# Side-chain edits to a minibinder for an archaeal phosphoribosyltransferase domain protein

The starting design was an 87-residue helical minibinder, set against an archaeal phosphoribosyltransferase domain-containing protein.

Target sequence: MDKVYLTWWQVDRAIFSLADKLREYKPDVIVGIARGGLIPAVRLSHILGDIELKIIDVKFYTDINEHAEMPKITIPIYGDLKDKRVVIVDDVSDTGKTLQVVINEVKRLGAKEIKVACLAMKPWTSVVPDFYVFRTDKWIVFPWEEFPVVVRE

Starting design: SKREKYLEEKRAEIKKAKTLEDFLQLWVDNSSDKDVAGIILAEAYEKAKAGDKDLFEFVKDSVNTAKFSKSSKDLVKEVKKFVKENQ

Predicted structure:
């Protein structure tokens, strides 16, 4: 298994790099995707000058009757986003499924403009972020995922 | 050999890196290969010795947290000494 482990220092420096890429977009609102997107979203909110932070959580569950995974928004975005310049933040754009659900919800809430920012993207993602730091096919283990989920070998 | 050719190609790629973001990208792509991790460490270390403060912090972080192949043992020891002497 090709795992690469990032330290808190490495992730924080990557978030600063992401902030530099985002600066000219001048978002009004950051929407952080729980769980892994919340850490870069919080850091970006502070780095970019106390940008308003909203959160969303999406879970996928198996619908036995359809034999497919179905999304459910389990923590909704509070309020509307009418006329806002929104950046959606996640840690990795992997399949793009969660990101597409969130893009659609942000549109429904009336956003003026929507951009996606991720620390990493996978070559196969269906949602290429507008801003990213790493493009990789490796499994990134983020520092918040260690113990008990992943133990370094 | 194919392995030797692969490593030479990686050395050439890594030699082009200049910025912290370049090294972080290389690390994410390659550090699961413990020989390539050593090549990345070596190049970052040369830049840290030359005064690059961001790469000083990169080598400090990497040498203390990552695994390297046996062939990098002397490099790792040298980098740890350098980091200790320059903190």
């Amino acid at each position: 298994m090709d795992k690469v482990y990032l330290t808190w220092w490495q992730v924080d420096r990557a978030i600063f790099s992401l902030a530099d890429k985002l600066r000219e977009y001048k978002p009004d609102v950051i929407v952080g995707i729980a769980r892994g997107g919340l850490i870069p979203a919080v850091r970006l909110s502070h780095i970019l000058g106390d940008i308003e932070l909203k959160i969303i959580d999406v879970k996928f569950y198996t619908d036995i009757n359809e034999h497919a995974e179905m999304p459910k928004i389990t923590i909704p975005i509070y309020g509307d986003l009418k006329d806002k310049r929104v950046v959606i933040v996640d840690d990795v754009s992997d399949t793009g499924k969660t990101l597409q659900v969130v893009i659609n919800e942000v549109k429904r809430l009336g956003a003026k403009e929507i951009k996606v920012a991720c620390l990493a993207m996978k070559p196969w993602t269906s949602v290429v972020p507008d801003f990213y730091v790493f493009r990789t096919d490796k499994w990134i283990v983020f520092p918040w995922e260690e113990f008990p989920v992943v133990v370094r070998e | 050999s194919k392995r030797e050719k692969y490593l030479e190609e990686k050395r050439a790629e890594i030699k082009k890196a200049k910025t912290l973001e370049d090294f972080l990208q290389l690390w994410v792509d390659n550090s699961s290969d413990k020989d390539v991790a050593g090549i990345i460490l070596a190049e970052a270390y040369e830049k840290a010795k030359a005064g690059d403060k961001d790469l000083f912090e990169f080598v400090k972080d990497s040498v203390n947290t990552a695994k390297f192949s046996k062939s990098s043992k002397d490099l790792v020891k040298e980098v740890k000494k350098f980091v200790k002497e320059n903190q």

All structures and changes in binding described here came from computation, and none was measured.

The binder met the target mainly through its second and fourth helices. Just before helix 2, its Leu20 lay against the target's Trp9 and Arg13. Within that helix, Glu21 formed a salt bridge with target Lys21 and a hydrogen bond to Ser17, while Leu24 rested on target Gln10 and Phe134. The binder's Gln25, Val28 and Asp29 followed the target loop from Phe134 to Thr136, with Val28 also reaching Ile140.

On helix 4, the binder's Asp54 paired with target Arg13, and Glu57 and Phe58 lay against target Trp9. Its Asp61 and Thr65 met target Thr7, and Lys67, in the following loop, touched target Glu153.

Each variant was compared with the parent sequence, meaning the best design up to that point.

## D61V

D61V was predicted to impair binding severely. On helix 4, the binder's Asp61 had hydrogen-bonded to target Thr7 while lying against Thr7 and Trp9. Valine kept the packing but could not accept the hydrogen bond. The position therefore seemed to need a polar partner for Thr7, although valine's modest helix propensity may also have mattered.

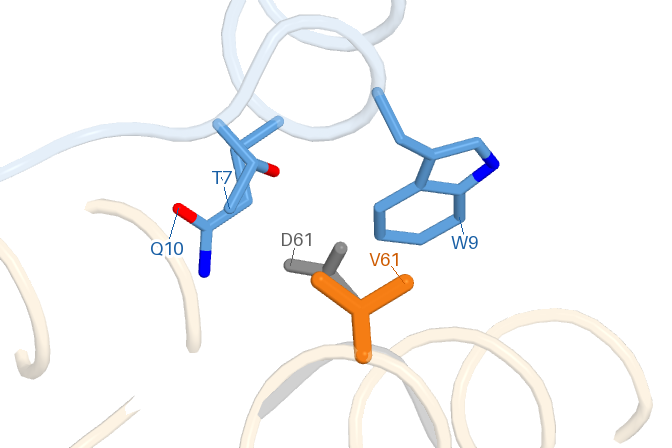
D61V is shown near target Thr7, Trp9 and Gln10, with the old side chain gray, the new one orange and target residues blue. Here and below, any dashes link polar atoms that lie close in one sampled model; the description keeps to bonds found in a majority of the models.

## W27L

With W27L, predicted binding was much weaker. The binder's Trp27, on helix 2, had only grazed target Val4, Tyr5 and Gln10, and leucine still brushed Val4 and Gln10. The larger changes lay elsewhere: binder Leu20 left Trp9, Val28 traded Ile140 for Val4, and Asp29 lost its hydrogen bond to Thr136. New hydrogen bonds to target Lys3 and Lys138 did not compensate. The bulky ring may have helped hold helix 2 in position.

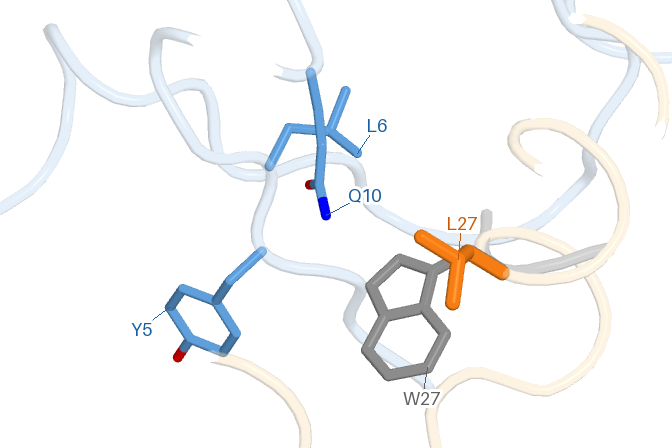
W27L is shown with target Tyr5, Leu6 and Gln10.

## L20A and E21Q

Together, L20A and E21Q greatly reduced predicted binding. Alanine gave up the binder's Leu20 packing against target Trp9 and hardly reached Arg13. Glutamine, lacking Glu21's charge, lost the salt bridge to target Lys21 along with the Ser17 hydrogen bond. Further along helix 2, hydrogen bonds to target Arg135 and Thr136 also disappeared. Either edit could have been responsible.

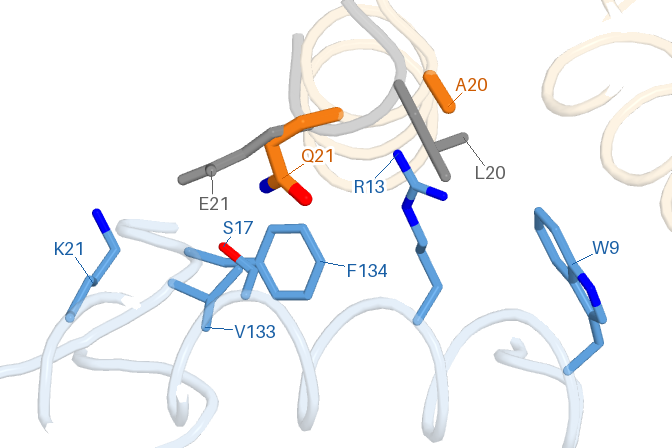
L20A and E21Q are shown with target Trp9, Arg13, Ser17, Lys21, Val133 and Phe134.

## E21K and L24W

Predicted binding fell sharply with E21K and L24W. The complex could not be modelled reliably, so there were no new contacts to interpret. In the parent sequence, Glu21 had paired with target Lys21, and Leu24 had fitted against target Gln10 and Phe134. Lysine would bring like charges together and tryptophan might crowd the interface, but these effects could not be separated.

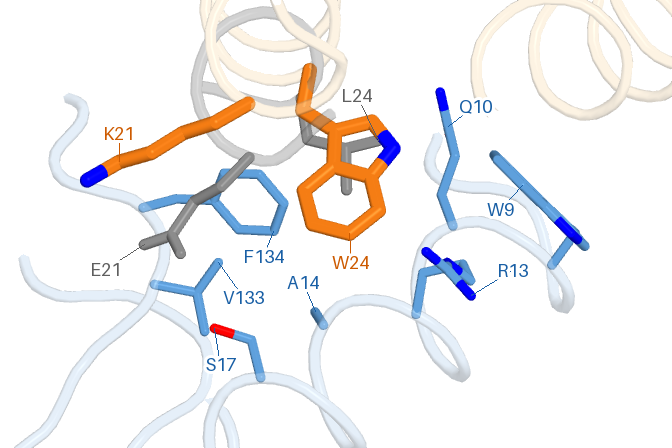
E21K and L24W are shown with target residues including Gln10, Arg13, Ser17 and Phe134.

## E21R

E21R alone was predicted to impair binding greatly. The binder's new arginine lay against target Val133 and hydrogen-bonded to its backbone, in place of glutamate's links to Ser17 and Lys21. The salt bridge from binder Asp54 to target Arg13 went too. A positive side chain appeared poorly suited to a target helix that already presented Arg13 and Lys21.

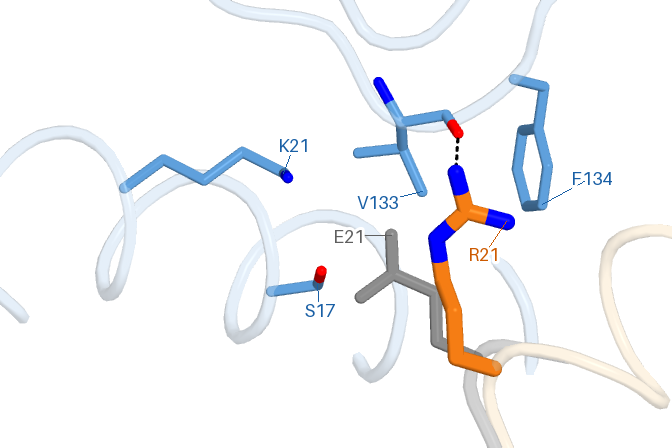
E21R is shown with target Ser17, Lys21, Val133 and Phe134.

## D61S and K67Q

The combination of D61S and K67Q gave weaker predicted binding. The binder's Ser61 still touched target Thr7 but hydrogen-bonded to Gln10 instead, as did neighboring Ser62, and it lost contact with Trp9. Gln67 no longer met target Glu153, and the Asp54 salt bridge to target Arg13 was lost. As with valine at position 61, the decline accompanied loss of the Thr7 hydrogen bond, though the second edit left the cause uncertain.

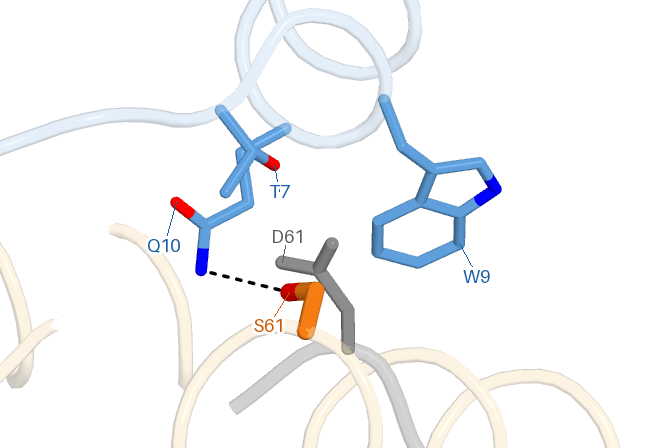
D61S is shown with target Thr7, Trp9 and Gln10.

## Q25S and K67Q

Q25S with K67Q was predicted to improve binding. The binder's Gln25 had lain against target Phe134 and hydrogen-bonded to the Arg135 backbone, whereas serine only skimmed Val133 and Phe134. Gln67 again made no lasting contact. Binder Asp29 gained a backbone hydrogen bond to target Lys138, while coming close to the similarly charged Asp137.

Contacts did not readily explain the gain, since both edited residues touched the target less. A smaller residue at position 25 may have let helix 2 settle against the loop, but neither edit was tested alone. Both were carried into the new parent sequence.

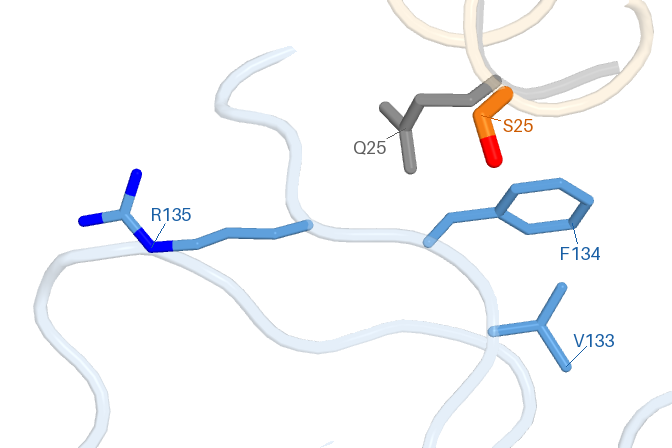
Q25S is shown with target Val133, Phe134 and Arg135.

## S25F

After S25F, predicted binding was far weaker. Phenylalanine made fuller contact with target Val133 and Phe134 than the binder's serine had, with no other contact changes to account for the loss. One possibility was that a large, rigid ring kept helix 2 from sitting comfortably against the loop. More hydrophobic contact was not in itself an advantage here.

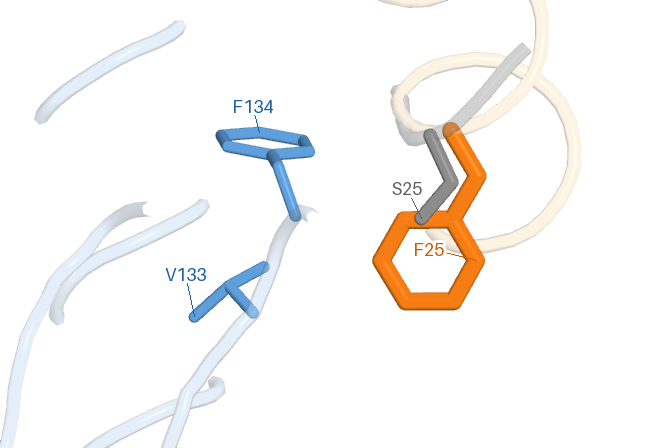
S25F is shown with target Val133 and Phe134.

## E57K and S62A

E57K and S62A, both on helix 4, caused a large drop in predicted binding. The binder's Lys57 lay against target Trp9 just as glutamate had, and position 62 had no stable target contact before or after. Binder Ser32 gained a hydrogen bond to target Asp2, but Asp54 lost its salt bridge to Arg13. Reversing a charge one helical turn from Asp54 may have disturbed that pairing.

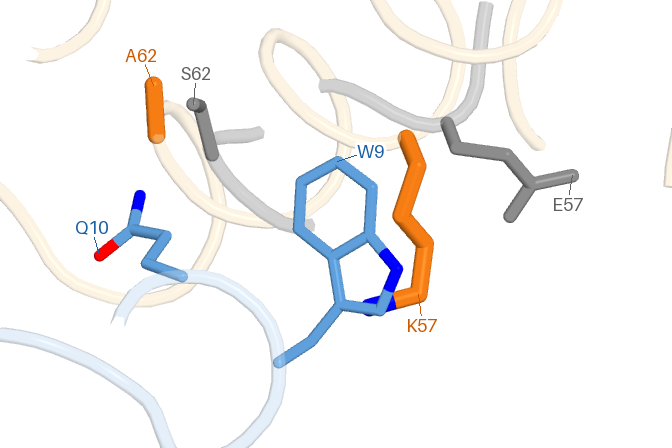
E57K and S62A are shown with target Trp9 and Gln10.

## S25F and D52S

Pairing S25F with D52S left predicted binding greatly reduced. This time the binder's Phe25 only brushed target Phe134, and Asp29 lost its hydrogen bond to target Thr136. Position 52, in a binder loop, stayed clear of the target as either residue. Since S25F alone had produced a large loss, the result showed only that D52S did not rescue it.

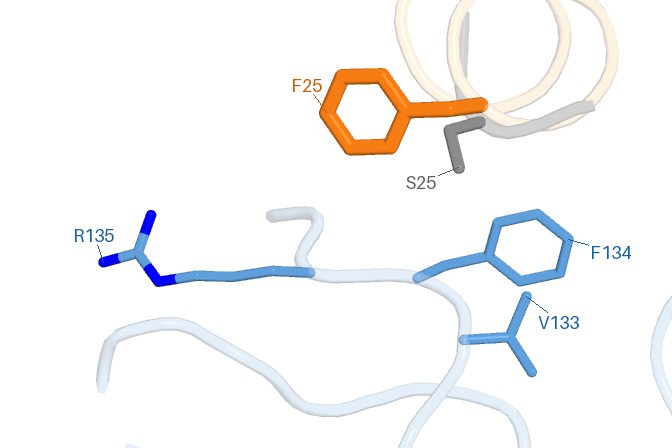
S25F is shown with target Val133, Phe134 and Arg135.

## E21W

E21W made predicted binding much weaker. In this parent sequence, the binder's Glu21 paired with target Lys21 and touched Val133. Tryptophan instead lay along target Arg13, Ala14 and Ser17, while binder Asp54 lost Arg13 and Val28 lost Leu6. The added packing apparently could not replace the charge pairing, and the ring may have disturbed Arg13.

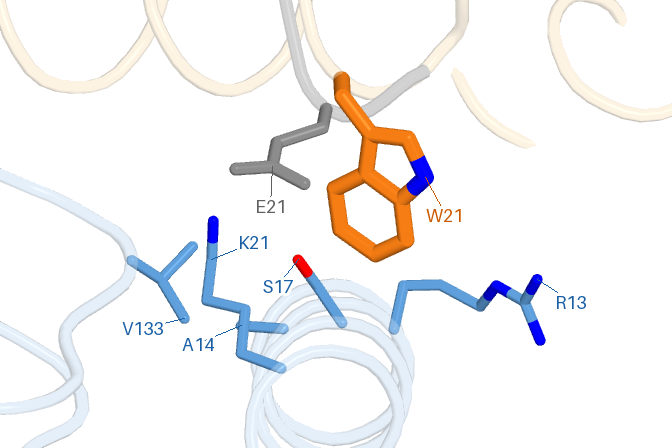
E21W is shown with target Arg13, Ala14, Ser17, Lys21 and Val133.

## L24K

A large loss of predicted binding followed L24K. No dependable arrangement of the complex emerged. In the parent sequence, Leu24 sat among target Gln10, Arg13 and Phe134, so lysine would probably have placed a partly buried positive charge beside the arginine while sacrificing hydrophobic packing.

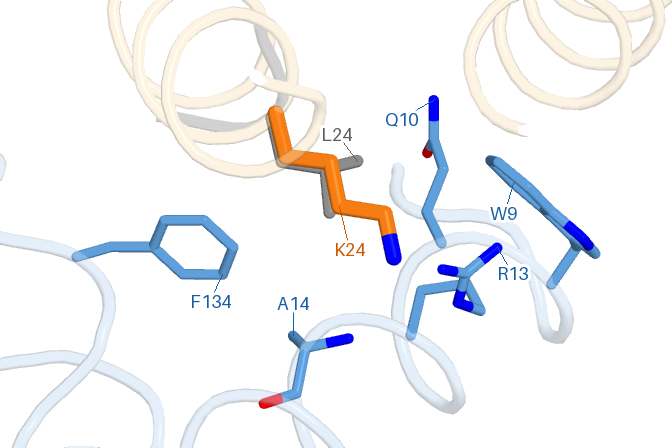
L24K is shown with the variant laid onto the earlier design's pose, near target Trp9, Gln10, Arg13, Ala14 and Phe134.

## L20Y and E21A

Predicted binding was reduced by L20Y and E21A. The binder's Tyr20 kept contact with target Arg13 but not Trp9, and Ala21 could reach neither Lys21 nor Val133 on the target. Binder Glu57 and Phe58 also left Trp9, and Val28 left Leu6, despite new contacts elsewhere with target Asp2 and Gln10. Both the uncovering of Trp9 and the missing salt bridge were plausible causes.

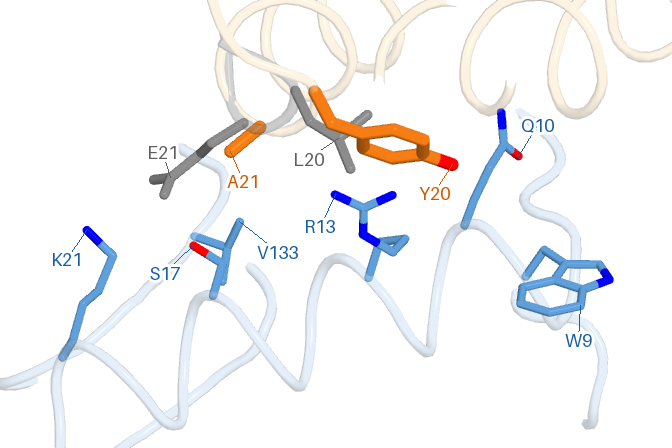
L20Y and E21A are shown with target Trp9, Gln10, Arg13, Ser17, Lys21 and Val133.

## D29N

With D29N, predicted binding was stronger. The binder's Asp29 had hydrogen-bonded to target Thr136 and, through a backbone interaction, Lys138, but it sat near negatively charged Asp137. Asparagine gave up the Lys138 link, kept the Thr136 bond, nestled against that residue and added a hydrogen bond to the Arg135 backbone.

The amide probably suited this loop because it removed the repulsion and could donate a hydrogen bond, all at nearly the same size. D29N joined Q25S and K67Q in the parent sequence.

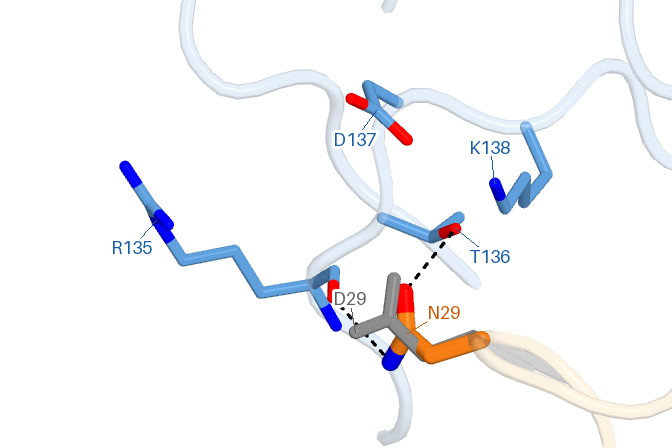
D29N is shown with target Arg135, Thr136, Asp137 and Lys138.

## D22E and S62A

D22E and S62A left predicted binding essentially unchanged. Neither binder position, on helices 2 and 4 respectively, held a persistent target contact before or after. The edits preserved charge and changed size only a little, consistent with their lack of effect. They were not kept.

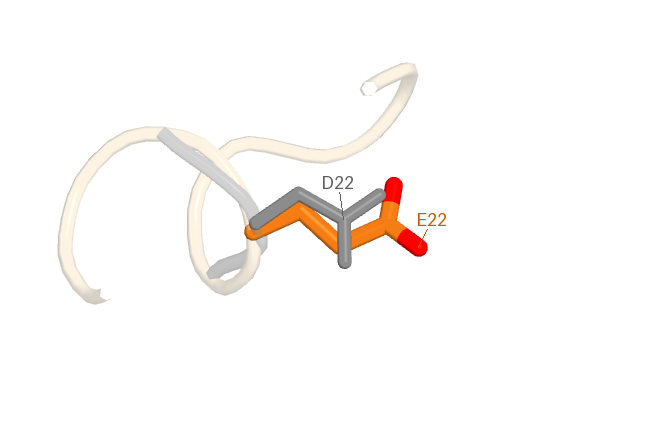
D22E is shown with no target residue close enough to be drawn.

## L24S

L24S was predicted to impair binding. Serine kept the binder's contact with target Phe134 but lost leucine's reach to Gln10 and Arg13. Its neighbors loosened too: Leu20 left target Arg13, Glu21 left Val133 and Val28 left Leu6, although Ser32 now touched Asp2. Taken with the lysine and tryptophan variants, this suggested that a medium-sized hydrophobic residue best filled the site.

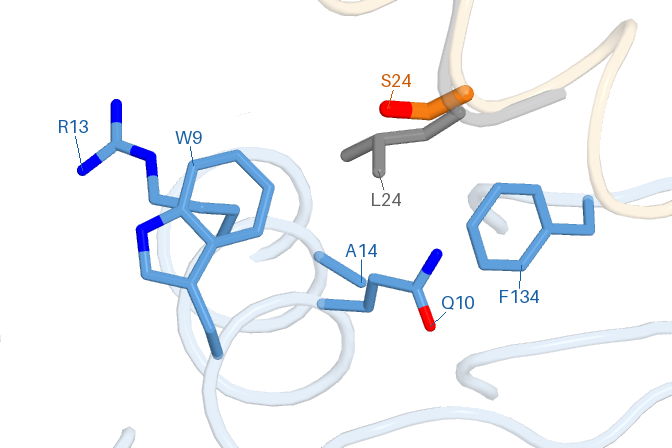
L24S is shown with target Trp9, Gln10, Arg13, Ala14 and Phe134.

## S62A

On its own, S62A made no appreciable difference to predicted binding. Neither serine nor alanine at this binder position engaged the target consistently, and the edit was not kept. Although the parent sequence had since changed, this pointed to E57K as the likely cause of the earlier loss with E57K and S62A.

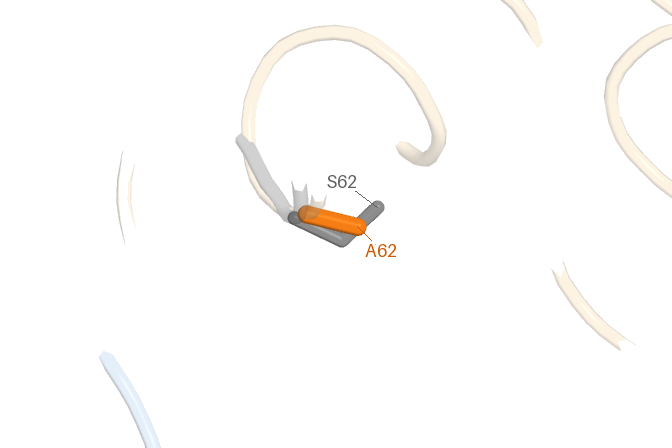
S62A is shown with no target residue close enough to be drawn.

## V28F and D61L

Predicted binding was far weaker with V28F and D61L. The variant gave no trustworthy model of the complex. The binder's Val28 had fitted among target Leu6, Phe134, Thr136 and Ile140, where phenylalanine might have been too large. Leucine at position 61 could not have kept the hydrogen bond to target Thr7. Because valine there had already been costly, the loss could not be assigned to V28F.

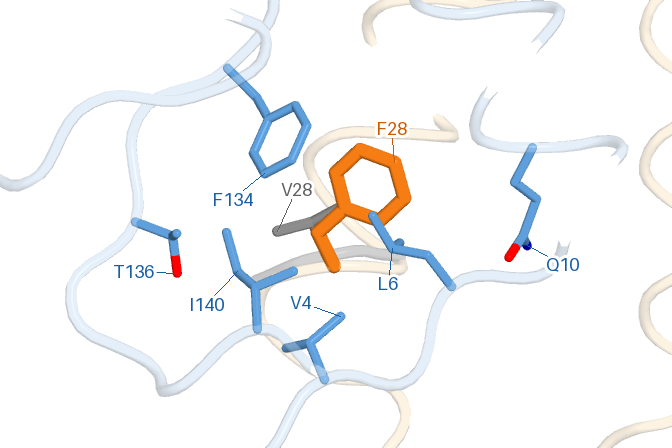
V28F is shown with target Val4, Leu6, Gln10, Phe134, Thr136 and Ile140.

## The final design

The best design carried Q25S, D29N and K67Q. Its predicted binding was much stronger than the starting design's, and its interface was modelled with confidence.

Final design: SKREKYLEEKRAEIKKAKTLEDFLSLWVNNSSDKDVAGIILAEAYEKAKAGDKDLFEFVKDSVNTAQFSKSSKDLVKEVKKFVKENQ

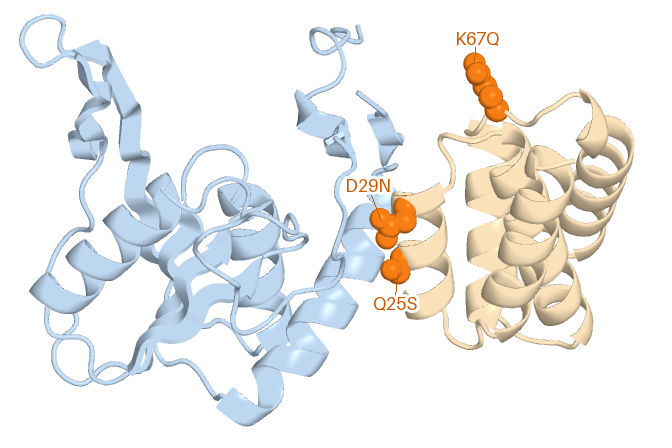
The whole final complex is shown with the target pale blue, the binder pale orange and the side chains that differ from the start as orange spheres.

## What the target wanted from a binder

The predictions favored medium-sized hydrophobic residues along helix 2 and the loop before it: Leu20 against target Trp9 and Arg13, Leu24 against Gln10, Arg13 and Phe134, and Val28 among Leu6, Phe134, Thr136 and Ile140. The evidence was firmest for Leu24, since positions 20 and 28 changed only alongside other edits. The binder's Trp27 was worth keeping despite its slight contact.

Facing the target's helix, they favored acidic side chains, with binder Glu21 paired to Lys21 and Asp54 to Arg13. Binder Glu57 and Phe58 covered Trp9, while Asp61 hydrogen-bonded to Thr7 with Thr65 alongside. At the target loop around Asp137, the preference was for neutral, polar Asn29 and probably a small residue at binder position 25.

They disfavored positive charge at binder positions 21 and 24, and probably 57, as well as large rings at 21 and 25, a small polar residue at 24 and hydrophobic replacements for Asp61. Conservative edits at 22 and 62, which lacked steady target contacts, offered no predicted gain.